# Designing a nanobody against a ribosomal L25p family protein

The target is a ribosomal L25p family protein from Actinomycetaceae.

Target sequence: MADVIRLEATVRTDFGKGFARRSRMAGKVPAVVYGPNLAPVHVELPGHEVFMIVKNNRQATLSIAFDGKEQLAVIKDVQRHPVRRDILHVDLVAVEG

Starting nanobody, numbered sequentially along the chain: EVQLQASGGGLVQPGGSLRLSCAASGITSPIHLTSWYRQAPGKQREVVATIAGNGITNYQDSVEGRFTISRDMAKNTVYLQMNSLKPEDTAVYFCNAIIDPLSAENYWGQGTQVTVSS

In silico complex, binder last:
């Protein structure tokens, strides 16, 4: 069984383009987690770890830890700045382990 | 101003079908994620189906195979086709949309009542 990469996440409570930009400036990447039986949840992920996963191991199964629970997910879409190419946001889709 | 208009609810007999619509107006970009929720009397609101801008769909286990979520990108409208309806599907149905994933602001339509009863 392939190793699962654990990411510590914080549920987003502040929304808007200004908050998203501020989060990225603080080294976080906004993401949304959704899937079967799972209402969409907006979280912040550690930006450096997300960058390394996208670069080196994009197909990895991730364990997203938030609110005292863990959700297995995979990266399904990455939103990037059209010129600079830095990661702006990530879509994560829930999977079964 | 972004607005969602949910419609299509009604009274049907068990085994019947309904199609719900969620039309978005006031948007300048494709919807990133649309979700249908439902809330039955005395219960918490629960997600029923989602469709992402990239076409990925997801369903609650209890409706998979009976409900189909789809979209018309030209009309900025998302549909929920509900077949083989059961009394336990009785609820107020709400649509929710996230337009810009960066802002993560979400928008709700007004609820539309679905009642499955003889």
């Amino acid at each position: 069984m392939a190793d699962v990469i654990r990411l510590e996440a914080t549920v987003r409570t502040d929304f808007g383009k200004g908050f998203a930009r501020r989060s990225r400036m603080a080294g976080k990447v906004p993401a949304v987690v959704y899937g079967p039986n799972l209402a969409p949840v907006h979280v912040e992920l550690p930006g450096h770890e997300v960058f390394m996963i996208v670069k080196n191991n994009r197909q990895a199964t991730l364990s997203i830890a938030f609110d005292g629970k863990e959700q297995l997910a995979v990266i399904k879409d990455v939103q990037r700045h059209p010129v600079r190419r830095d990661i702006l946001h990530v879509d994560l889709v829930a999977v079964e382990g | 101003e972004v607005q969602l208009q949910a419609s299509g609810g009604g009274l049907v007999q068990p085994g019947g079908s309904l199609r719900l619509s969620c039309a978005a107006s006031g948007i300048t970009s494709p919807i990133h994620l649309t979700s249908w929720y439902r809330q039955a009397p005395g219960k918490q609101r629960e997600v029923v189906a989602t469709i992402a801008g990239n076409g990925i769909t997801n369903y609650q286990d209890s409706v998979e195979g009976r409900f189909t979520i789809s979209r018309d990108m030209a009309k900025n409208t998302v549909y929920l086709q509900m077949n083989s309806l059961k009394p336990e599907d009785t609820a107020v149905y709400f649509c929710n949309a996230i337009i810009d994933p960066l802002s993560a602001e979400n928008y709700w339509g007004q609820g539309t009542q679905v009642t499955v009863s003889s």

All structures here are models, and every effect on binding is a computed estimate that has not been tested experimentally.

## The CDR3 loop and the surface around target Y34

The first design makes the substitution S103T in the binder's CDR3, and predicted affinity is higher. The serine rests against target G16, sharing a backbone-to-backbone hydrogen bond with it. Threonine keeps that arrangement and also reaches target K17, so its extra methyl group probably improves the fit. This design becomes the baseline.

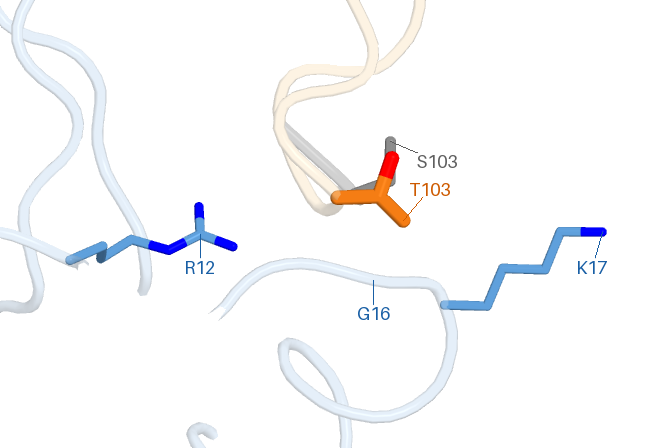
S103T beside target R12, G16 and K17, with the old side chain in gray, the new one in orange and target residues in blue. Here and below, any dashes link polar atoms that lie close in one sampled model; the text counts only contacts that most of the models share.

Combining H32L + T50V + N58H across CDR1 and CDR2 gives much lower predicted affinity. In the baseline, binder H32 hydrogen bonds to target D91, T50 grazes target Y34, and N58 lies against target G35 and P36. The variant cannot be placed reliably on the target, so its contacts are unknown. Leucine's side chain cannot hydrogen bond to D91, but any of the substitutions could be responsible.

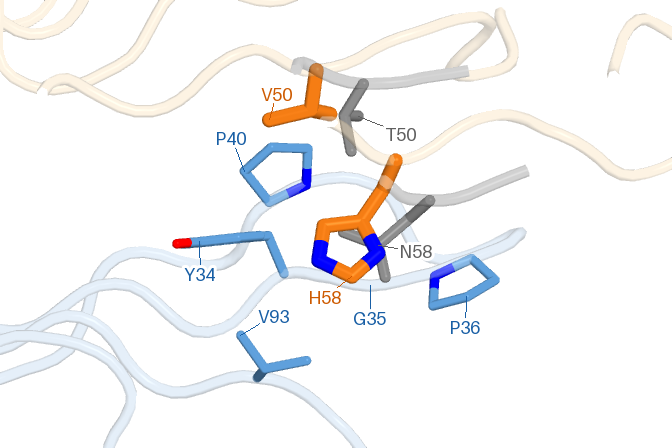
N58H and T50V, with target Y34, G35, P36, P40 and V93.

With T103Q, predicted affinity is lower. Glutamine keeps threonine's backbone bond to target G16 and its packing against G16 and K17, so the contacts do not explain the drop. A compact, branched side chain may suit this loop better than a long, flexible one. Threonine stays.

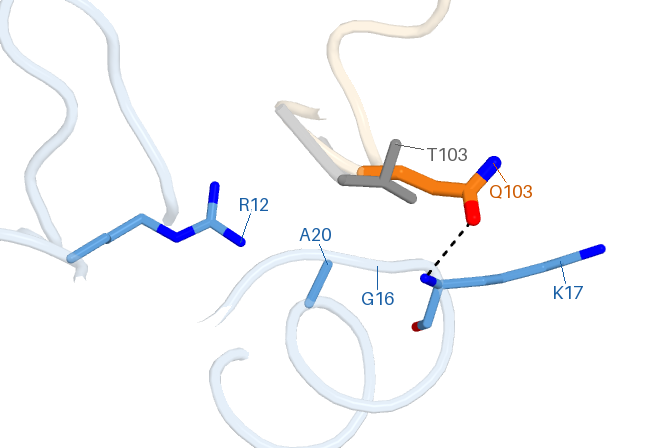
T103Q, with target R12, G16, K17 and A20.

In CDR1, L33Y leaves predicted affinity much lower. The leucine sits against target Y34 and P40, whose rings offer a natural surface for a hydrophobic side chain. No dependable binding geometry emerges for the tyrosine variant. Its larger ring and polar hydroxyl may simply not fit there.

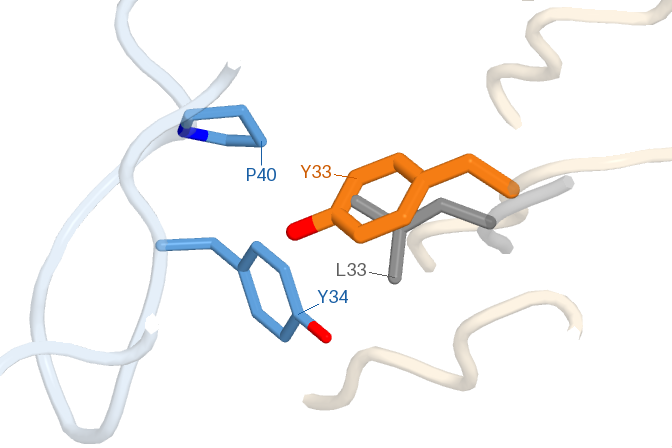
L33Y, with target Y34 and P40.

Predicted affinity is higher for N58L, in CDR2. Asparagine contacts target G35 and P36, while leucine covers these and extends to target Y34 and V93. The patch is largely nonpolar, which likely favors a hydrocarbon side chain over an amide.

The modeled interface also adjusts elsewhere. Binder V47 meets target N37 and the backbone of binder P101 bonds to target H42, while some CDR3 packing is lost, including binder I98 against H42. The baseline now carries S103T + N58L.

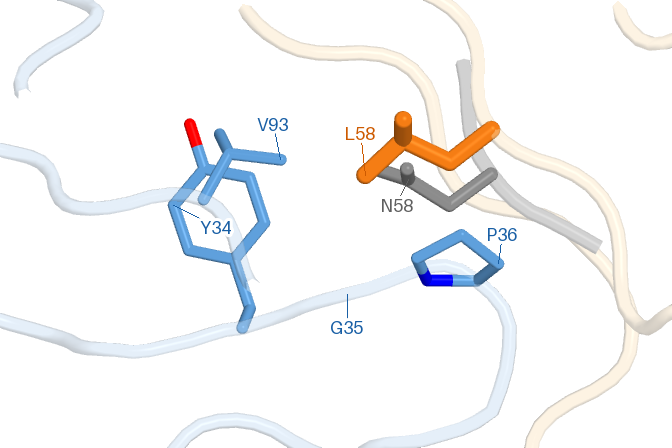
N58L, with target Y34, G35, P36 and V93.

Near the end of CDR3, N106A lowers predicted affinity. Neither asparagine nor alanine holds a steady contact with the target, so the effect appears indirect, perhaps through loop shape. Among the shifts elsewhere, the backbone of binder P101 loses a hydrogen bond to target R12, while binder L102 regains contact with target L88.

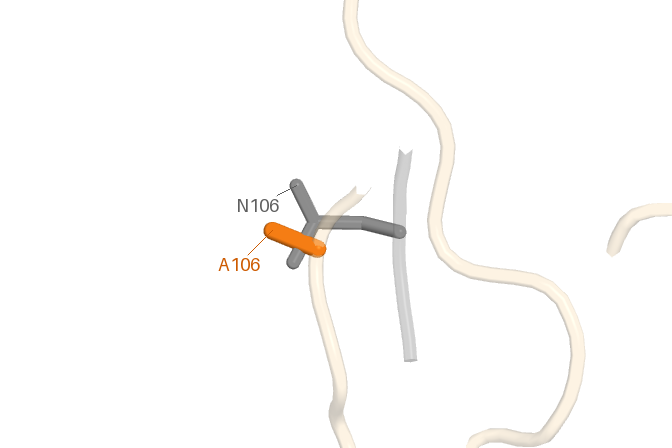
N106A, with no target residue close enough to be drawn.

Back in CDR2, L58F also has lower predicted affinity. Phenylalanine touches the same target residues as leucine: Y34, G35, P36 and V93. Some packing appears elsewhere, but binder Q60 loses its backbone bond to target P36, and binder V47 parts from target N37. The bulkier ring may nudge the neighboring framework away from this target loop. Leucine stays.

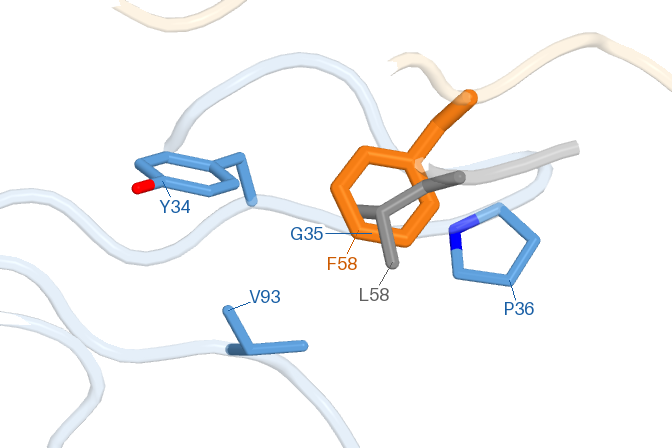
L58F, with target Y34, G35, P36 and V93.

## The charged residues around target K76 and D91

The CDR2 substitution N54D makes predicted affinity much lower. Asparagine only brushes target K76 and D77, whereas aspartate forms a salt bridge with K76. At the same time, binder L58 loses target V93, and binder P101 loses its backbone bonds to target R12 and H42. Repulsion from D77, or the cost of stripping water from a charged group, could outweigh the new pairing. A salt bridge has to be judged with its surroundings.

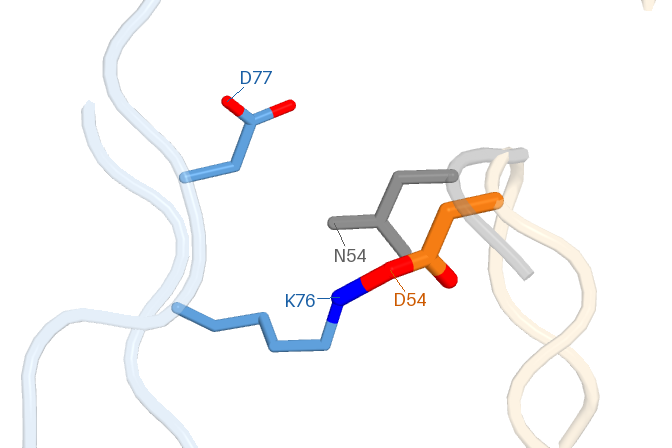
N54D, with target K76 and D77.

For H32Y in CDR1, predicted affinity is again much lower. Histidine both hydrogen bonds to target D91 and nestles against it. Tyrosine retains a hydrogen bond but gives up the close packing, which suggests that the shape of the bonding side chain matters here. The baseline remains S103T + N58L.

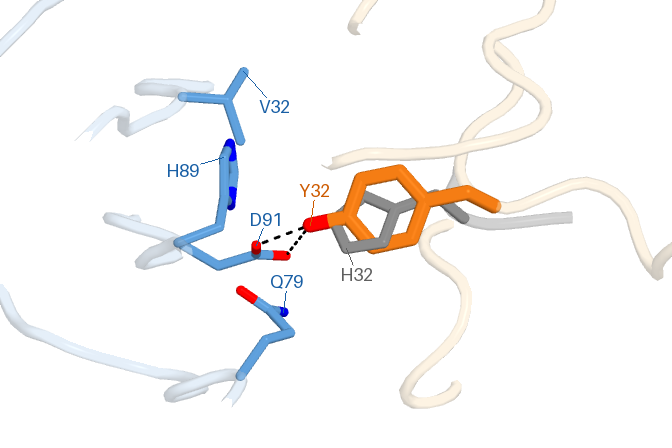
H32Y, with target V32, Q79, H89 and D91.

## The CDR3 tip and the edge of CDR2

The design N54S + D100N + L102I leaves predicted affinity essentially unchanged. In CDR2, serine gives up asparagine's faint contact with target K76 and D77. In CDR3, binder D100 pairs with target K17 in the starting model, but it has no steady partner in this baseline, and neither does its replacement.

Isoleucine at binder position 102 keeps the backbone bond to target R12 and the contact with target H89, while exchanging target A20 and P30 for L88. These changes may be individually neutral or may cancel out, and the design is not adopted.

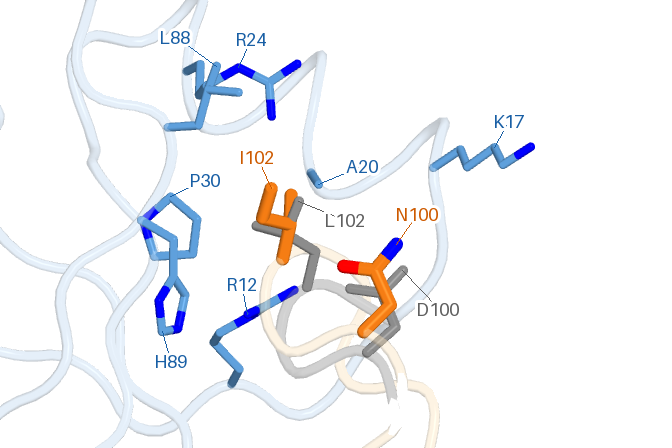
L102I and D100N, with target residues including R12, K17, A20, P30, L88 and H89.

With I56L + L102I + A104G, predicted affinity is higher. In CDR2, leucine leans on target K76 just as isoleucine does. Binder I102 keeps the backbone bond to target R12 and settles against target L88 in place of A20, P30 and H89. Glycine at 104 gives up alanine's packing on target F15 and H42, leaving only a light touch.

Nearby, binder T103 recovers its backbone bond to target G16, and binder I98 returns to target H42, although binder L58 loses target V93. The glycine may let the loop seat more comfortably, but no substitution can be credited alone. All three join the baseline.

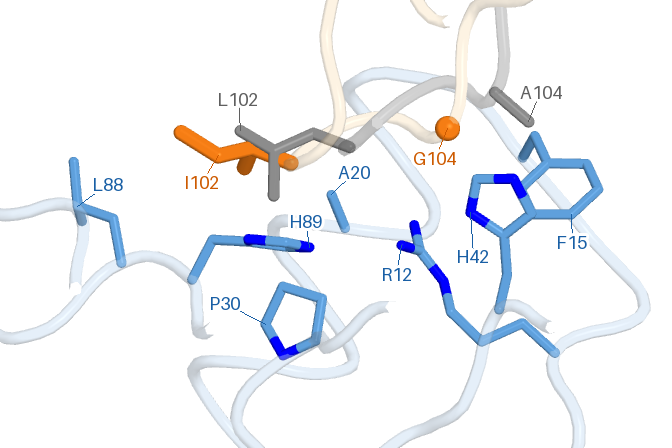
L102I and A104G, with target R12, F15, A20, P30, H42, L88 and H89.

G104Y results in much lower predicted affinity. Tyrosine presses against target F15 and H42, which glycine only skims, so the added contact does not account for the result. A large ring may crowd this spot or strain the CDR3 backbone.

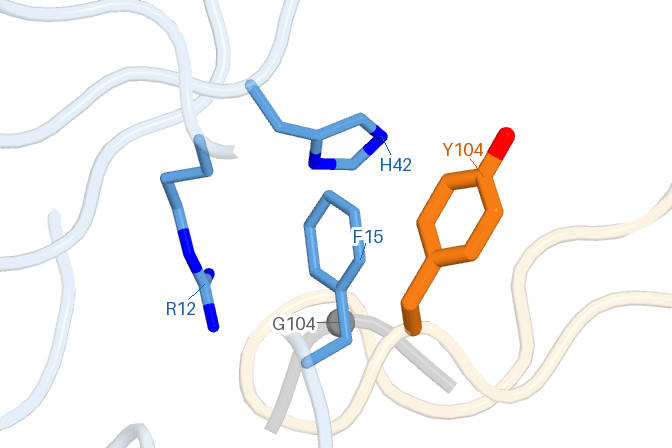
G104Y, with target R12, F15 and H42.

Changing the CDR3 tip with P101Y + I102V + T103Y gives lower predicted affinity. Tyrosine at 101 keeps proline's contact with target H89 and adds target Q79, but loses the backbone bond to target R12. Binder V102 and Y103 keep their predecessors' partners. Losing proline's rigidity could loosen the loop, though the smaller valine or the bulk at 103 may also contribute.

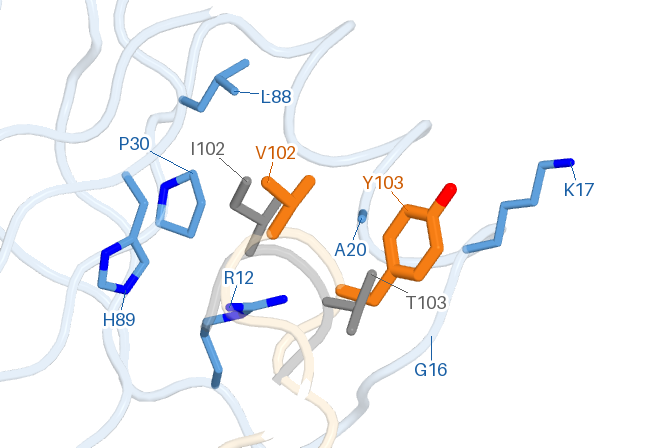
T103Y and I102V, with target residues including R12, G16, K17 and L88.

On its own, N54S has about the same predicted affinity as the baseline. Serine still grazes target K76 and no longer reaches target D77. Since either neutral side chain is tolerated, the earlier penalty for aspartate probably comes from its charge. The baseline keeps asparagine.

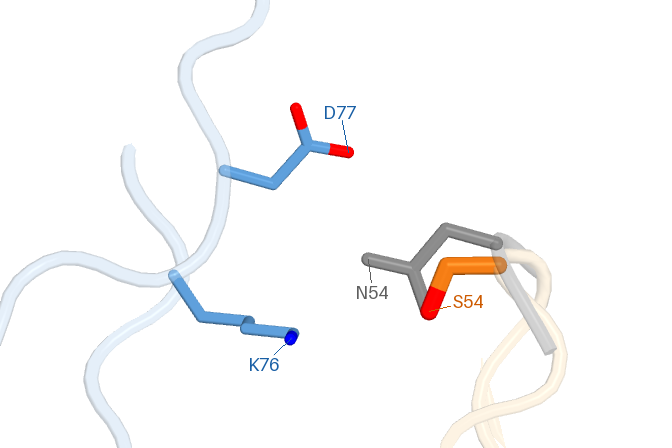
N54S, with target K76 and D77.

Predicted affinity also holds roughly level with G53K, next door in CDR2. Neither glycine nor lysine makes a lasting contact with the target, so the added side chain may simply face solvent. It is not carried forward.

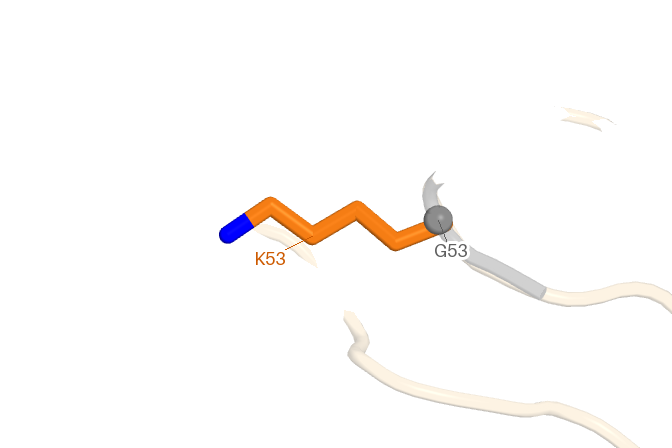
G53K, with no target residue near enough to show.

## The surface between target Y34 and H42

Spanning CDR1 and CDR3, L33I + I98A + N106G yields much lower predicted affinity. Isoleucine at 33 retains target Y34 and adds target P40. Alanine at 98, however, hardly reaches target H42, where isoleucine packs, and glycine at 106 loses asparagine's faint contact with the same residue. Binder P101 also loses its backbone bond to target R12. Thinner packing and a looser CDR3 are plausible causes, but the substitutions cannot be separated.

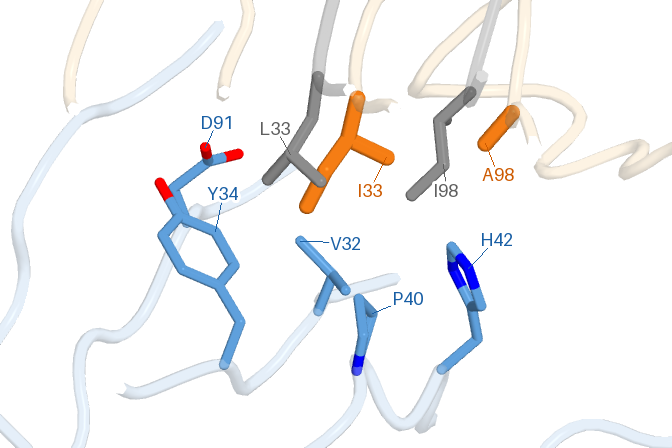
L33I and I98A, with target V32, Y34, P40, H42 and D91.

## The whole interface

The best design overall carries I56L + N58L + L102I + S103T + A104G. Its predicted affinity is much higher than the starting nanobody's, and its interface is modeled with confidence.

Final sequence: EVQLQASGGGLVQPGGSLRLSCAASGITSPIHLTSWYRQAPGKQREVVATIAGNGLTLYQDSVEGRFTISRDMAKNTVYLQMNSLKPEDTAVYFCNAIIDPITGENYWGQGTQVTVSS

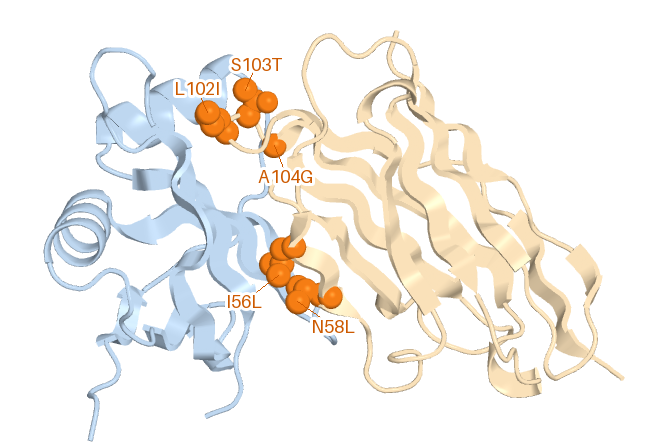
The final complex, with the target in pale blue, the binder in pale orange and the side chains that differ from the start as orange spheres.

The predictions favor medium-sized hydrophobic side chains around target Y34, with leucine at binder positions 33 and 58. Histidine is preferred over tyrosine at binder position 32, facing target D91. The framework contributes too: binder Y37, V47, Q60 and D61 meet the target loop from P36 to A39, although no design varies them.

In CDR3, the models favor a compact tip whose backbone bonds to target R12 and G16. Threonine is the best residue tried at binder position 103. Binder I98, P101 and I102 supply nonpolar packing against target H42, H89 and L88, respectively. Support for those three, like the gain with L56 and G104, comes only from combined substitutions.

The predictions argue against larger aromatic side chains at binder positions 32, 33, 58 and 104, a negative charge at 54, and trimming N106 to alanine. On this target, they favor modest side chains that fit closely and preserve the backbone hydrogen bonds around them.